# Mutations in a minibinder against a stress-response A/B barrel protein

The target was a bacterial stress-response A/B barrel domain-containing protein.

Target sequence: MFHHVFFWLHNPADRDALIAGLESLRAIPQIRALHIGIPAATEQRDVVESGFAVSELMQFDSLADQKAYQDHPLHLRFVEQCGHLWSRVVVYDVEPI

Starting binder sequence: DEELSPEEEKRAIKRSIRLILRFLRQFDGLLQKDKKGKYFLSPEAEKIIAKKLKKFVKKNKIVFDADFVFELYKQAIKNGGEEALALMLISKFA

Predicted complex (target, then binder):
Amino acid sequence: MFHHVFFWLHNPADRDALIAGLESLRAIPQIRALHIGIPAATEQRDVVESGFAVSELMQFDSLADQKAYQDHPLHLRFVEQCGHLWSRVVVYDVEPI
Amino acid sequence: DEELSPEEEKRAIKRSIRLILRFLRQFDGLLQKDKKGKYFLSPEAEKIIAKKLKKFVKKNKIVFDADFVFELYKQAIKNGGEEALALMLISKFA
């Protein structure tokens, strides 16, 4: 399954700090894959959400692994250390068919 | 608690956040300002609040770990206050 999270920042200057925080999550064993991104330089259209600063795309082998990730000490530390940086967070949890 | 339905869990999270915010407001008088204007707690206030928070979390069946709540509270008083604390608590599920 895929866990796709988009972060809006209070201050755009904090982007690199958020990315560094997200990089620390790679040590969490339940994460099959982690891709960190910024808005792509595609054409602006009404259906394109480009207001976020940073995205994370995570793959988990199961819903149980995703839940273990949420409770993992490194994830909780990430929220503690970086959670004040974002003004909005949006999550899409996707089951591939 | 551990066997809550999705709807029951959602309500328990909302209730827990509301109760945490209300509980922590009683300690606003213990906040100090540093030379940069950021709020912080003395070591003595930290011990008092952490102990009372552990009892509160257990007594009220709060769905967040007390140590996690306390670390977020310390960050929130420095940055963005009560609104930041609420967002950080829900972000555990992000």

All structures and outcomes here were predicted by computer, and none was checked by experiment.

## Trial 1: Gln75Arg and Ala94Ser

In the Gln75Arg/Ala94Ser variant, the binder's predicted hold was far weaker than in the starting design, which remained the baseline. Binder Gln75, in helix 3, had grazed target Glu80, Gln81 and His84, while the binder's terminal Ala94 had made a backbone hydrogen bond to target His75. The variant could not be placed reliably, and neither mutation could be singled out.

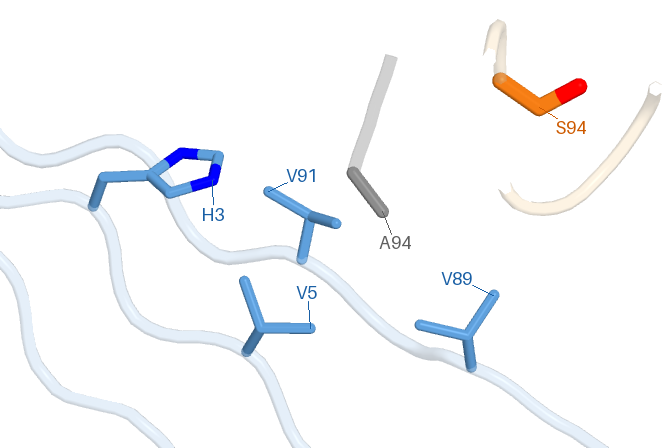
Ala94Ser overlaid on the baseline pose, with the old side chain gray, the new one orange, and target His3, Val5, Val89 and Val91 blue. Here and below, any dashes link polar atoms that lie close in one sampled model; some don't hold up in repeat predictions, and the text doesn't count them.

## Trial 2: Lys92Tyr and Ala94Ser

Lys92Tyr with Ala94Ser sent predicted binding sharply downward. Binder Lys92, in helix 4, had formed a salt bridge with target Asp71 and rested against target Leu76. Neutral tyrosine cannot pair charges, which may explain why no dependable complex emerged, although Ala94Ser could also have contributed.

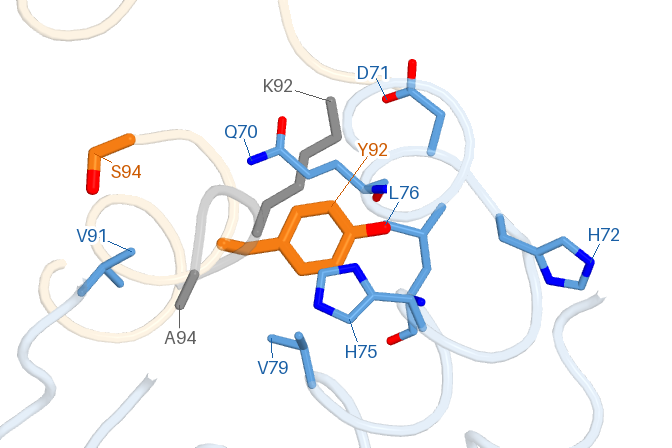
Lys92Tyr and Ala94Ser overlaid on the baseline pose, near target Asp71, His75 and Leu76.

## Trial 3: Gln75His and Met88Ile

Given Gln75His and Met88Ile, the model expected greatly diminished binding. Binder Met88, in helix 4, had lain against target Gly83 and His84. Branched isoleucine may fit there less easily than flexible methionine, but the uncertain pose and second mutation left the cause open.

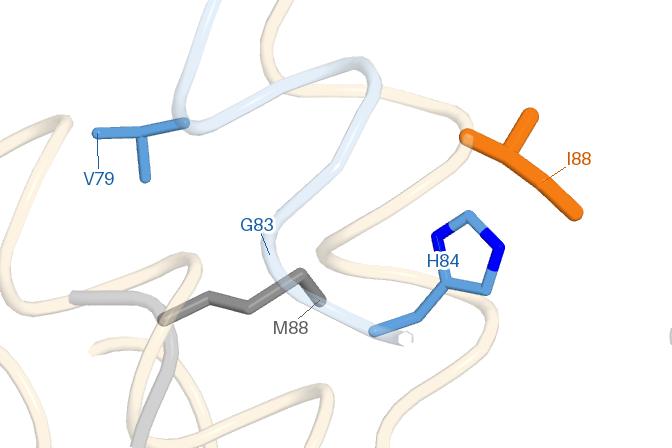
Met88Ile overlaid on the baseline pose, near target Val79, Gly83 and His84.

## Trial 4: Asn79His

In the Asn79His variant, the predicted hold was stronger, and this design became the baseline. Both side chains at this helix 3 position touched target His84. The partner was unchanged, but histidine's flat ring plausibly offered it a broader surface than asparagine's amide.

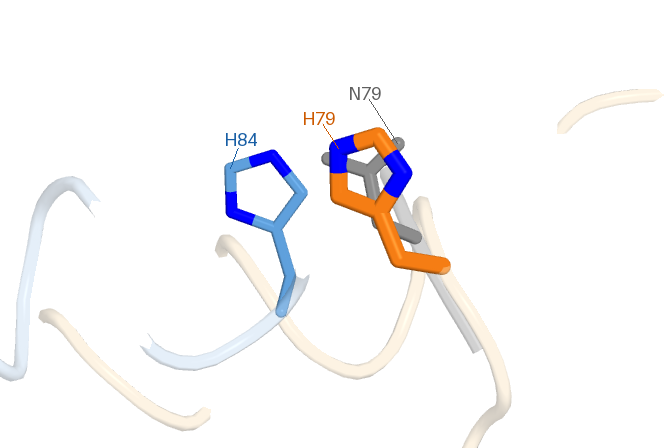
Asn79His beside target His84.

## Trial 5: Phe68Ile

With Phe68Ile, predicted binding fell steeply. Binder Phe68, in helix 3, had covered target Leu76, Val79 and Glu80, whereas the variant found no convincing position. Isoleucine is also hydrophobic, so the ring's reach and shape probably mattered.

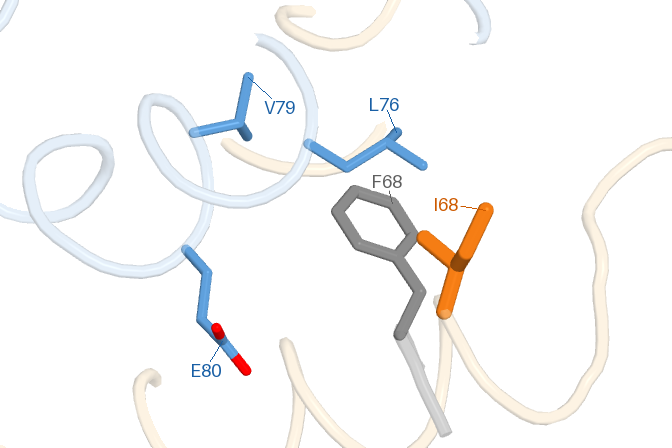
Phe68Ile with target Leu76, Val79 and Glu80.

## Trial 6: Leu72Ile and Leu87Ala

Given Leu72Ile and Leu87Ala, the model expected much poorer binding. In helix 3, binder Ile72 kept leucine's contacts with target Val79 and Glu80, but in helix 4, Ala87 lost those with target Trp86 and Ser87. Elsewhere, binder Ala94 met target Val89, and binder Glu71 came close to the like-charged target Glu80. Lost packing and repulsion were plausible causes, though neither mutation was tested alone.

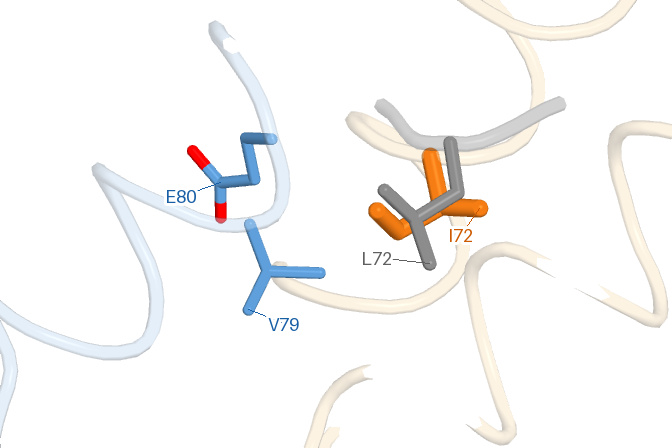
Leu72Ile with target Val79 and Glu80.

## Trial 7: His79Tyr and Ile90Glu

In the His79Tyr/Ile90Glu variant, the modelled hold was far weaker, with no trustworthy pose. Binder His79 had touched target His84, while binder Ile90 had no consistent target partner. Tyrosine may have been too large, or glutamate's charge may have unsettled helix 4.

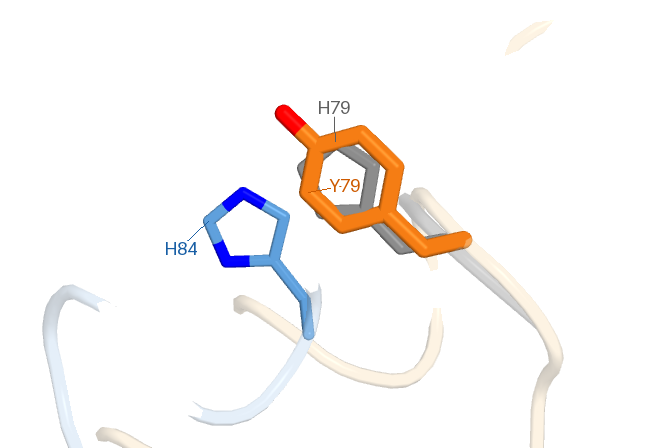
His79Tyr overlaid on the baseline pose, beside target His84.

## Trial 8: Glu71Arg

Glu71Arg moved predicted binding upward and joined Asn79His in the baseline. In helix 3, binder Glu71 had sat against target Glu80, acid beside acid. Arginine kept the contact and added a salt bridge, the likely source of the gain. Binder Gln75 also settled against target Glu80, while binder Phe68 and Met88 lost touch with target Glu80 and His84, respectively.

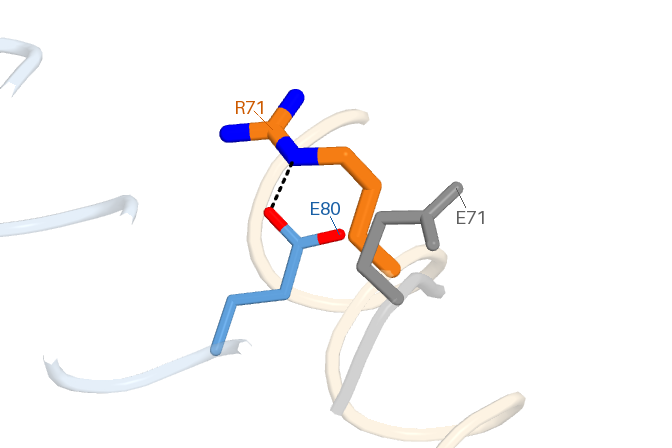
Glu71Arg beside target Glu80.

## Trial 9: Ile49Val

Given Ile49Val, the model expected essentially unaltered binding, and the baseline kept isoleucine. Neither side chain at this helix 2 position consistently reached the target, which probably explains why trimming it mattered so little.

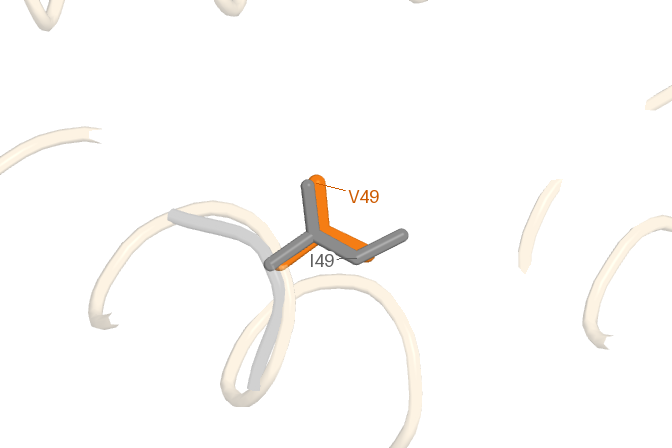
Ile49Val, with no target residue near enough to draw.

## Trial 10: Lys92Trp

In the Lys92Trp variant, the predicted hold was far weaker, and the binder's placement was uncertain. Tryptophan offered ample hydrophobic surface for target Leu76 but no charge for target Asp71. This single mutation suggested that bulk could not replace lysine's salt bridge.

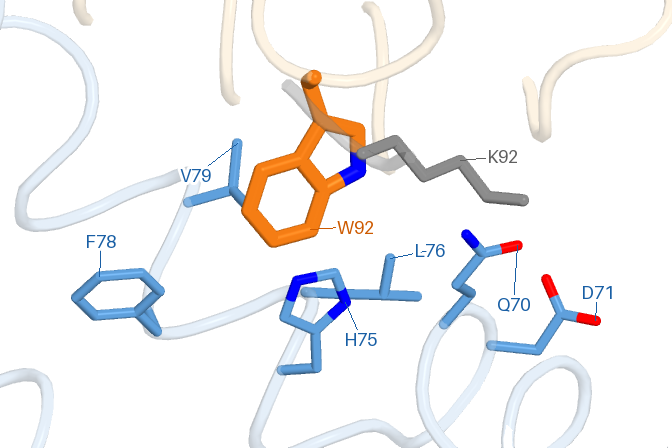
Lys92Trp overlaid on the baseline pose, near target Asp71, His75 and Leu76.

## Trial 11: Phe68Met and Lys92Met

Phe68Met with Lys92Met moved predicted binding downward. Binder Met68 retained target Leu76 but lost Val79; binder Met92 touched both but lacked the salt bridge to target Asp71. Binder Arg71 and Leu72 also gained contact with target Leu76, as did binder Met88 with target Val79. The extra packing apparently did not repay the loss of the ring, the charge or both.

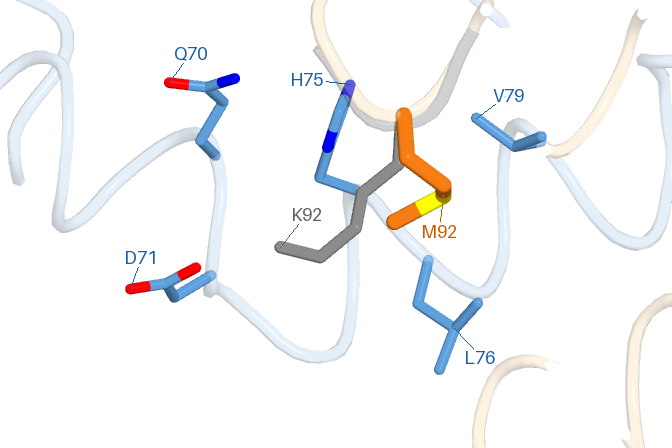
Lys92Met with target Asp71, Leu76 and Val79.

## Trial 12: Ser91Trp

Given Ser91Trp, the model expected severely diminished binding. Binder Ser91, in helix 4, had nestled against target Trp86 and hydrogen-bonded to it. The much larger tryptophan probably disrupted that close fit, though there was no reliable structure to confirm this.

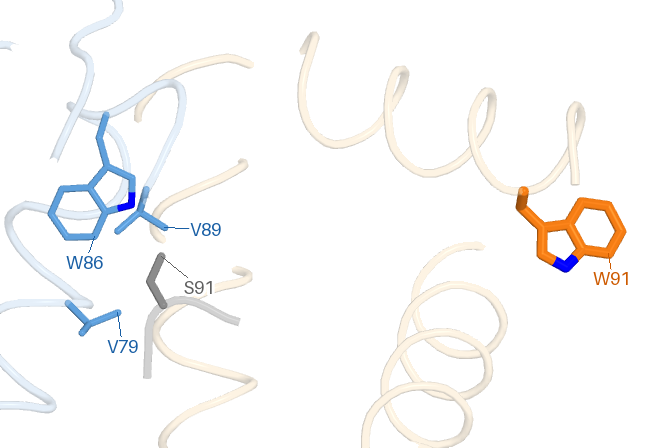
Ser91Trp overlaid on the baseline pose, near target Val79, Trp86 and Val89.

## Trial 13: Gln75Asp and Ala94Ile

In the Gln75Asp/Ala94Ile variant, the computed hold was far weaker. Aspartate put a negative charge where binder Gln75 had met target Glu80, and isoleucine enlarged the terminal residue that had bonded to target His75. Repulsion and crowding were both possible, but the pose was unresolved.

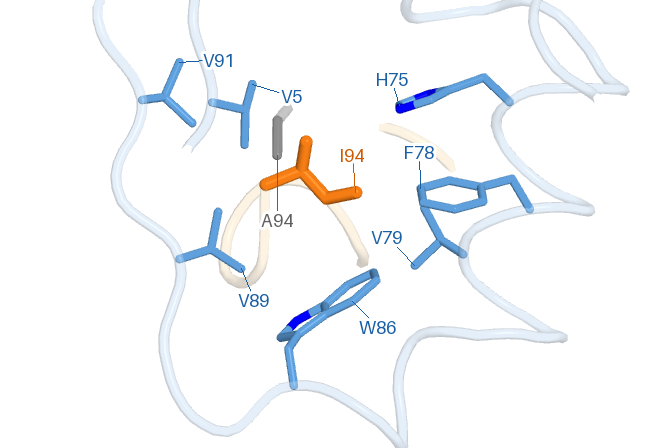
Ala94Ile with target His75, Phe78, Trp86 and Val89.

## Trial 14: Arg71His and Ala94Ile

With Arg71His and Ala94Ile, predicted binding dropped sharply, and no clear arrangement emerged. Histidine, shorter and mostly neutral, was unlikely to preserve arginine's salt bridge to target Glu80. Ala94Ile may also have disturbed the backbone bond to target His75, but its effect was never isolated.

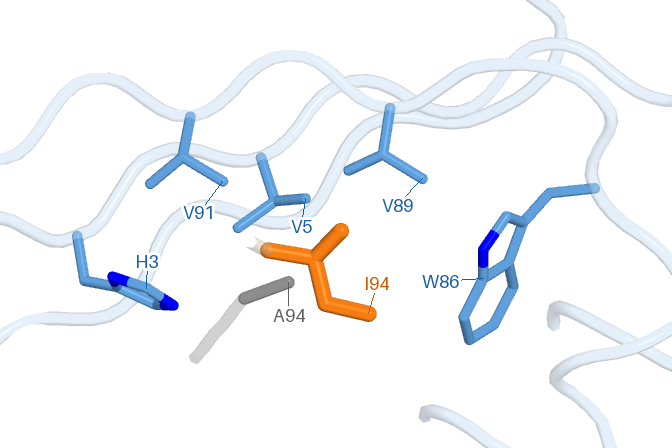
Ala94Ile with target His3, Val5, Trp86, Val89 and Val91.

## Trial 15: Lys92Ile

Given Lys92Ile, the model expected greatly reduced binding and could not position the binder with confidence. Like tyrosine, tryptophan and methionine, isoleucine removed the positive charge facing target Asp71, strengthening the inference that this salt bridge mattered.

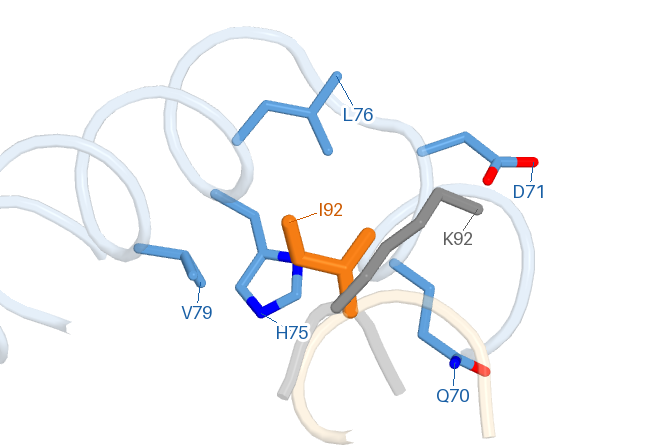
Lys92Ile with target Asp71, His75 and Leu76.

## Trial 16: Ser91Tyr and Phe93Ser

In the Ser91Tyr/Phe93Ser variant, the predicted hold was far weaker. Binder Tyr91 reached target Phe7, His75, Phe78, Val79, Trp86 and Val89, and hydrogen-bonded to His75 instead of Trp86. Binder Met88 also regained target His84. However, binder Ser93, in helix 4, only brushed target Gln70, where phenylalanine had made a backbone hydrogen bond, and binder Ala94 lost its bond to target His75. The new contacts may have come at the cost of anchoring the binder's tail.

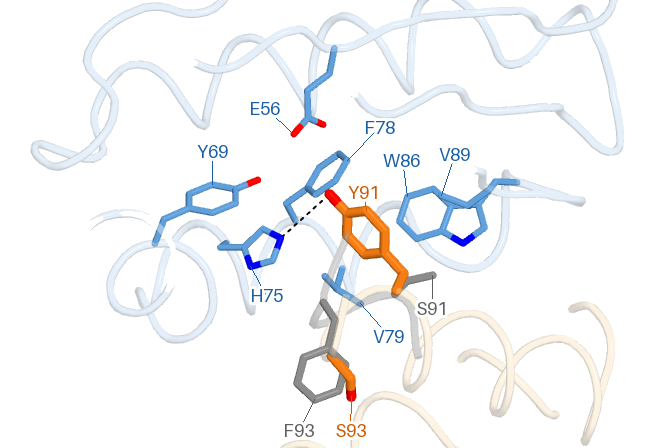
Ser91Tyr and Phe93Ser with target His75, Phe78, Val79, Trp86 and Val89.

## Trial 17: Ser91Leu and Lys92Ile

Ser91Leu with Lys92Ile drove predicted binding far downward and left the pose in doubt. The pair removed the groups that had bonded to target Trp86 and Asp71. Because Lys92Ile alone had already been very costly, leucine's share could not be judged.

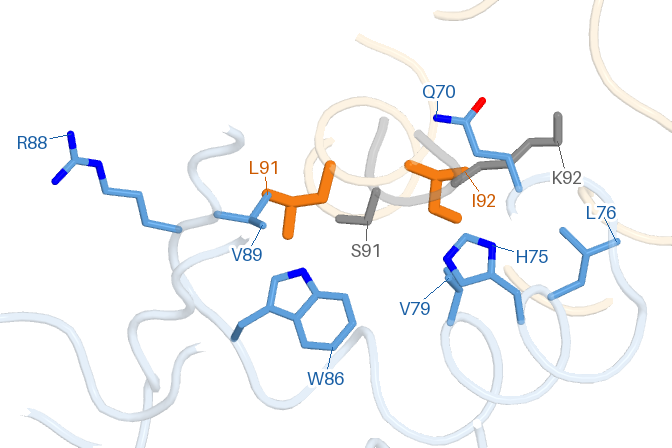
Ser91Leu and Lys92Ile overlaid on the baseline pose, near target His75, Leu76 and Trp86.

## Trial 18: Ala84Thr and Phe93Tyr

Given Ala84Thr and Phe93Tyr, the model expected improved binding, and both helix 4 mutations entered the baseline. Binder Thr84 reached target His84, whereas alanine had lacked a lasting partner. Binder Tyr93 preserved the backbone bond to target Gln70, and binder Met88 gained contact with target Val79. Added packing may explain the improvement, but neither mutation could be credited separately.

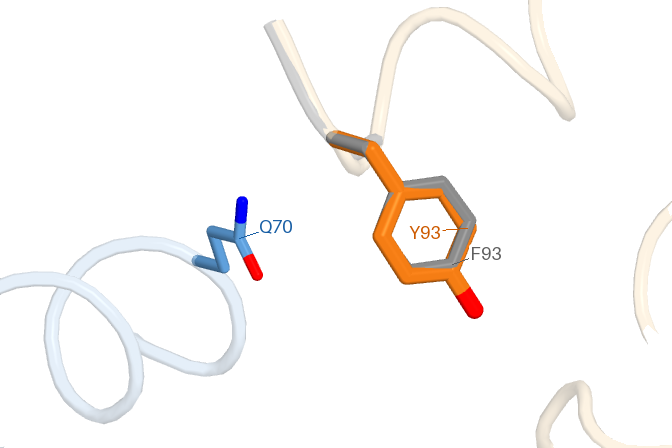
Phe93Tyr beside target Gln70.

## The design with Glu71Arg, Asn79His, Ala84Thr and Phe93Tyr

The best design overall carried these four mutations. Its interface was modelled with confidence, and its predicted binding was far better than the starting design's.

Final binder sequence: DEELSPEEEKRAIKRSIRLILRFLRQFDGLLQKDKKGKYFLSPEAEKIIAKKLKKFVKKNKIVFDADFVFRLYKQAIKHGGEETLALMLISKYA

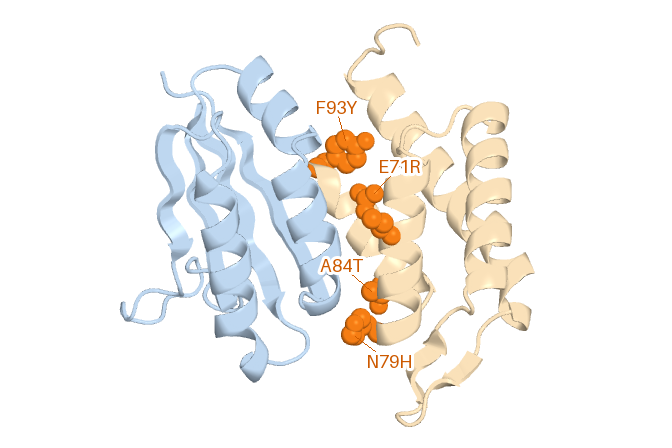
The final complex, with the target pale blue, the binder pale orange and side chains that differ from the start as orange spheres.

## What this target wants from a binder

The predictions favored an interface carried by binder helices 3 and 4, with positive charges facing the target's acids: Arg71 for target Glu80 and Lys92 for target Asp71. They favored substantial hydrophobic side chains at binder Phe68, Leu72 and Met88, around target Leu76, Val79 and Gly83, and at binder Leu87 against target Trp86. Target His84 was best served by a histidine at binder position 79, with binder Thr84 alongside.

Near the binder's end, the favored arrangement had a small, hydrogen-bonding Ser91, followed by an aromatic residue and alanine making backbone bonds to target Gln70 and His75. The evidence for binder positions 72, 84, 87, 88, 93 and 94 was less direct, since they changed only in paired mutations.

The predictions argued against an acid facing target Glu80 and, on the binder, against neutralizing Lys92, removing the Phe68 ring or enlarging Ser91, even when a variant gained contacts elsewhere.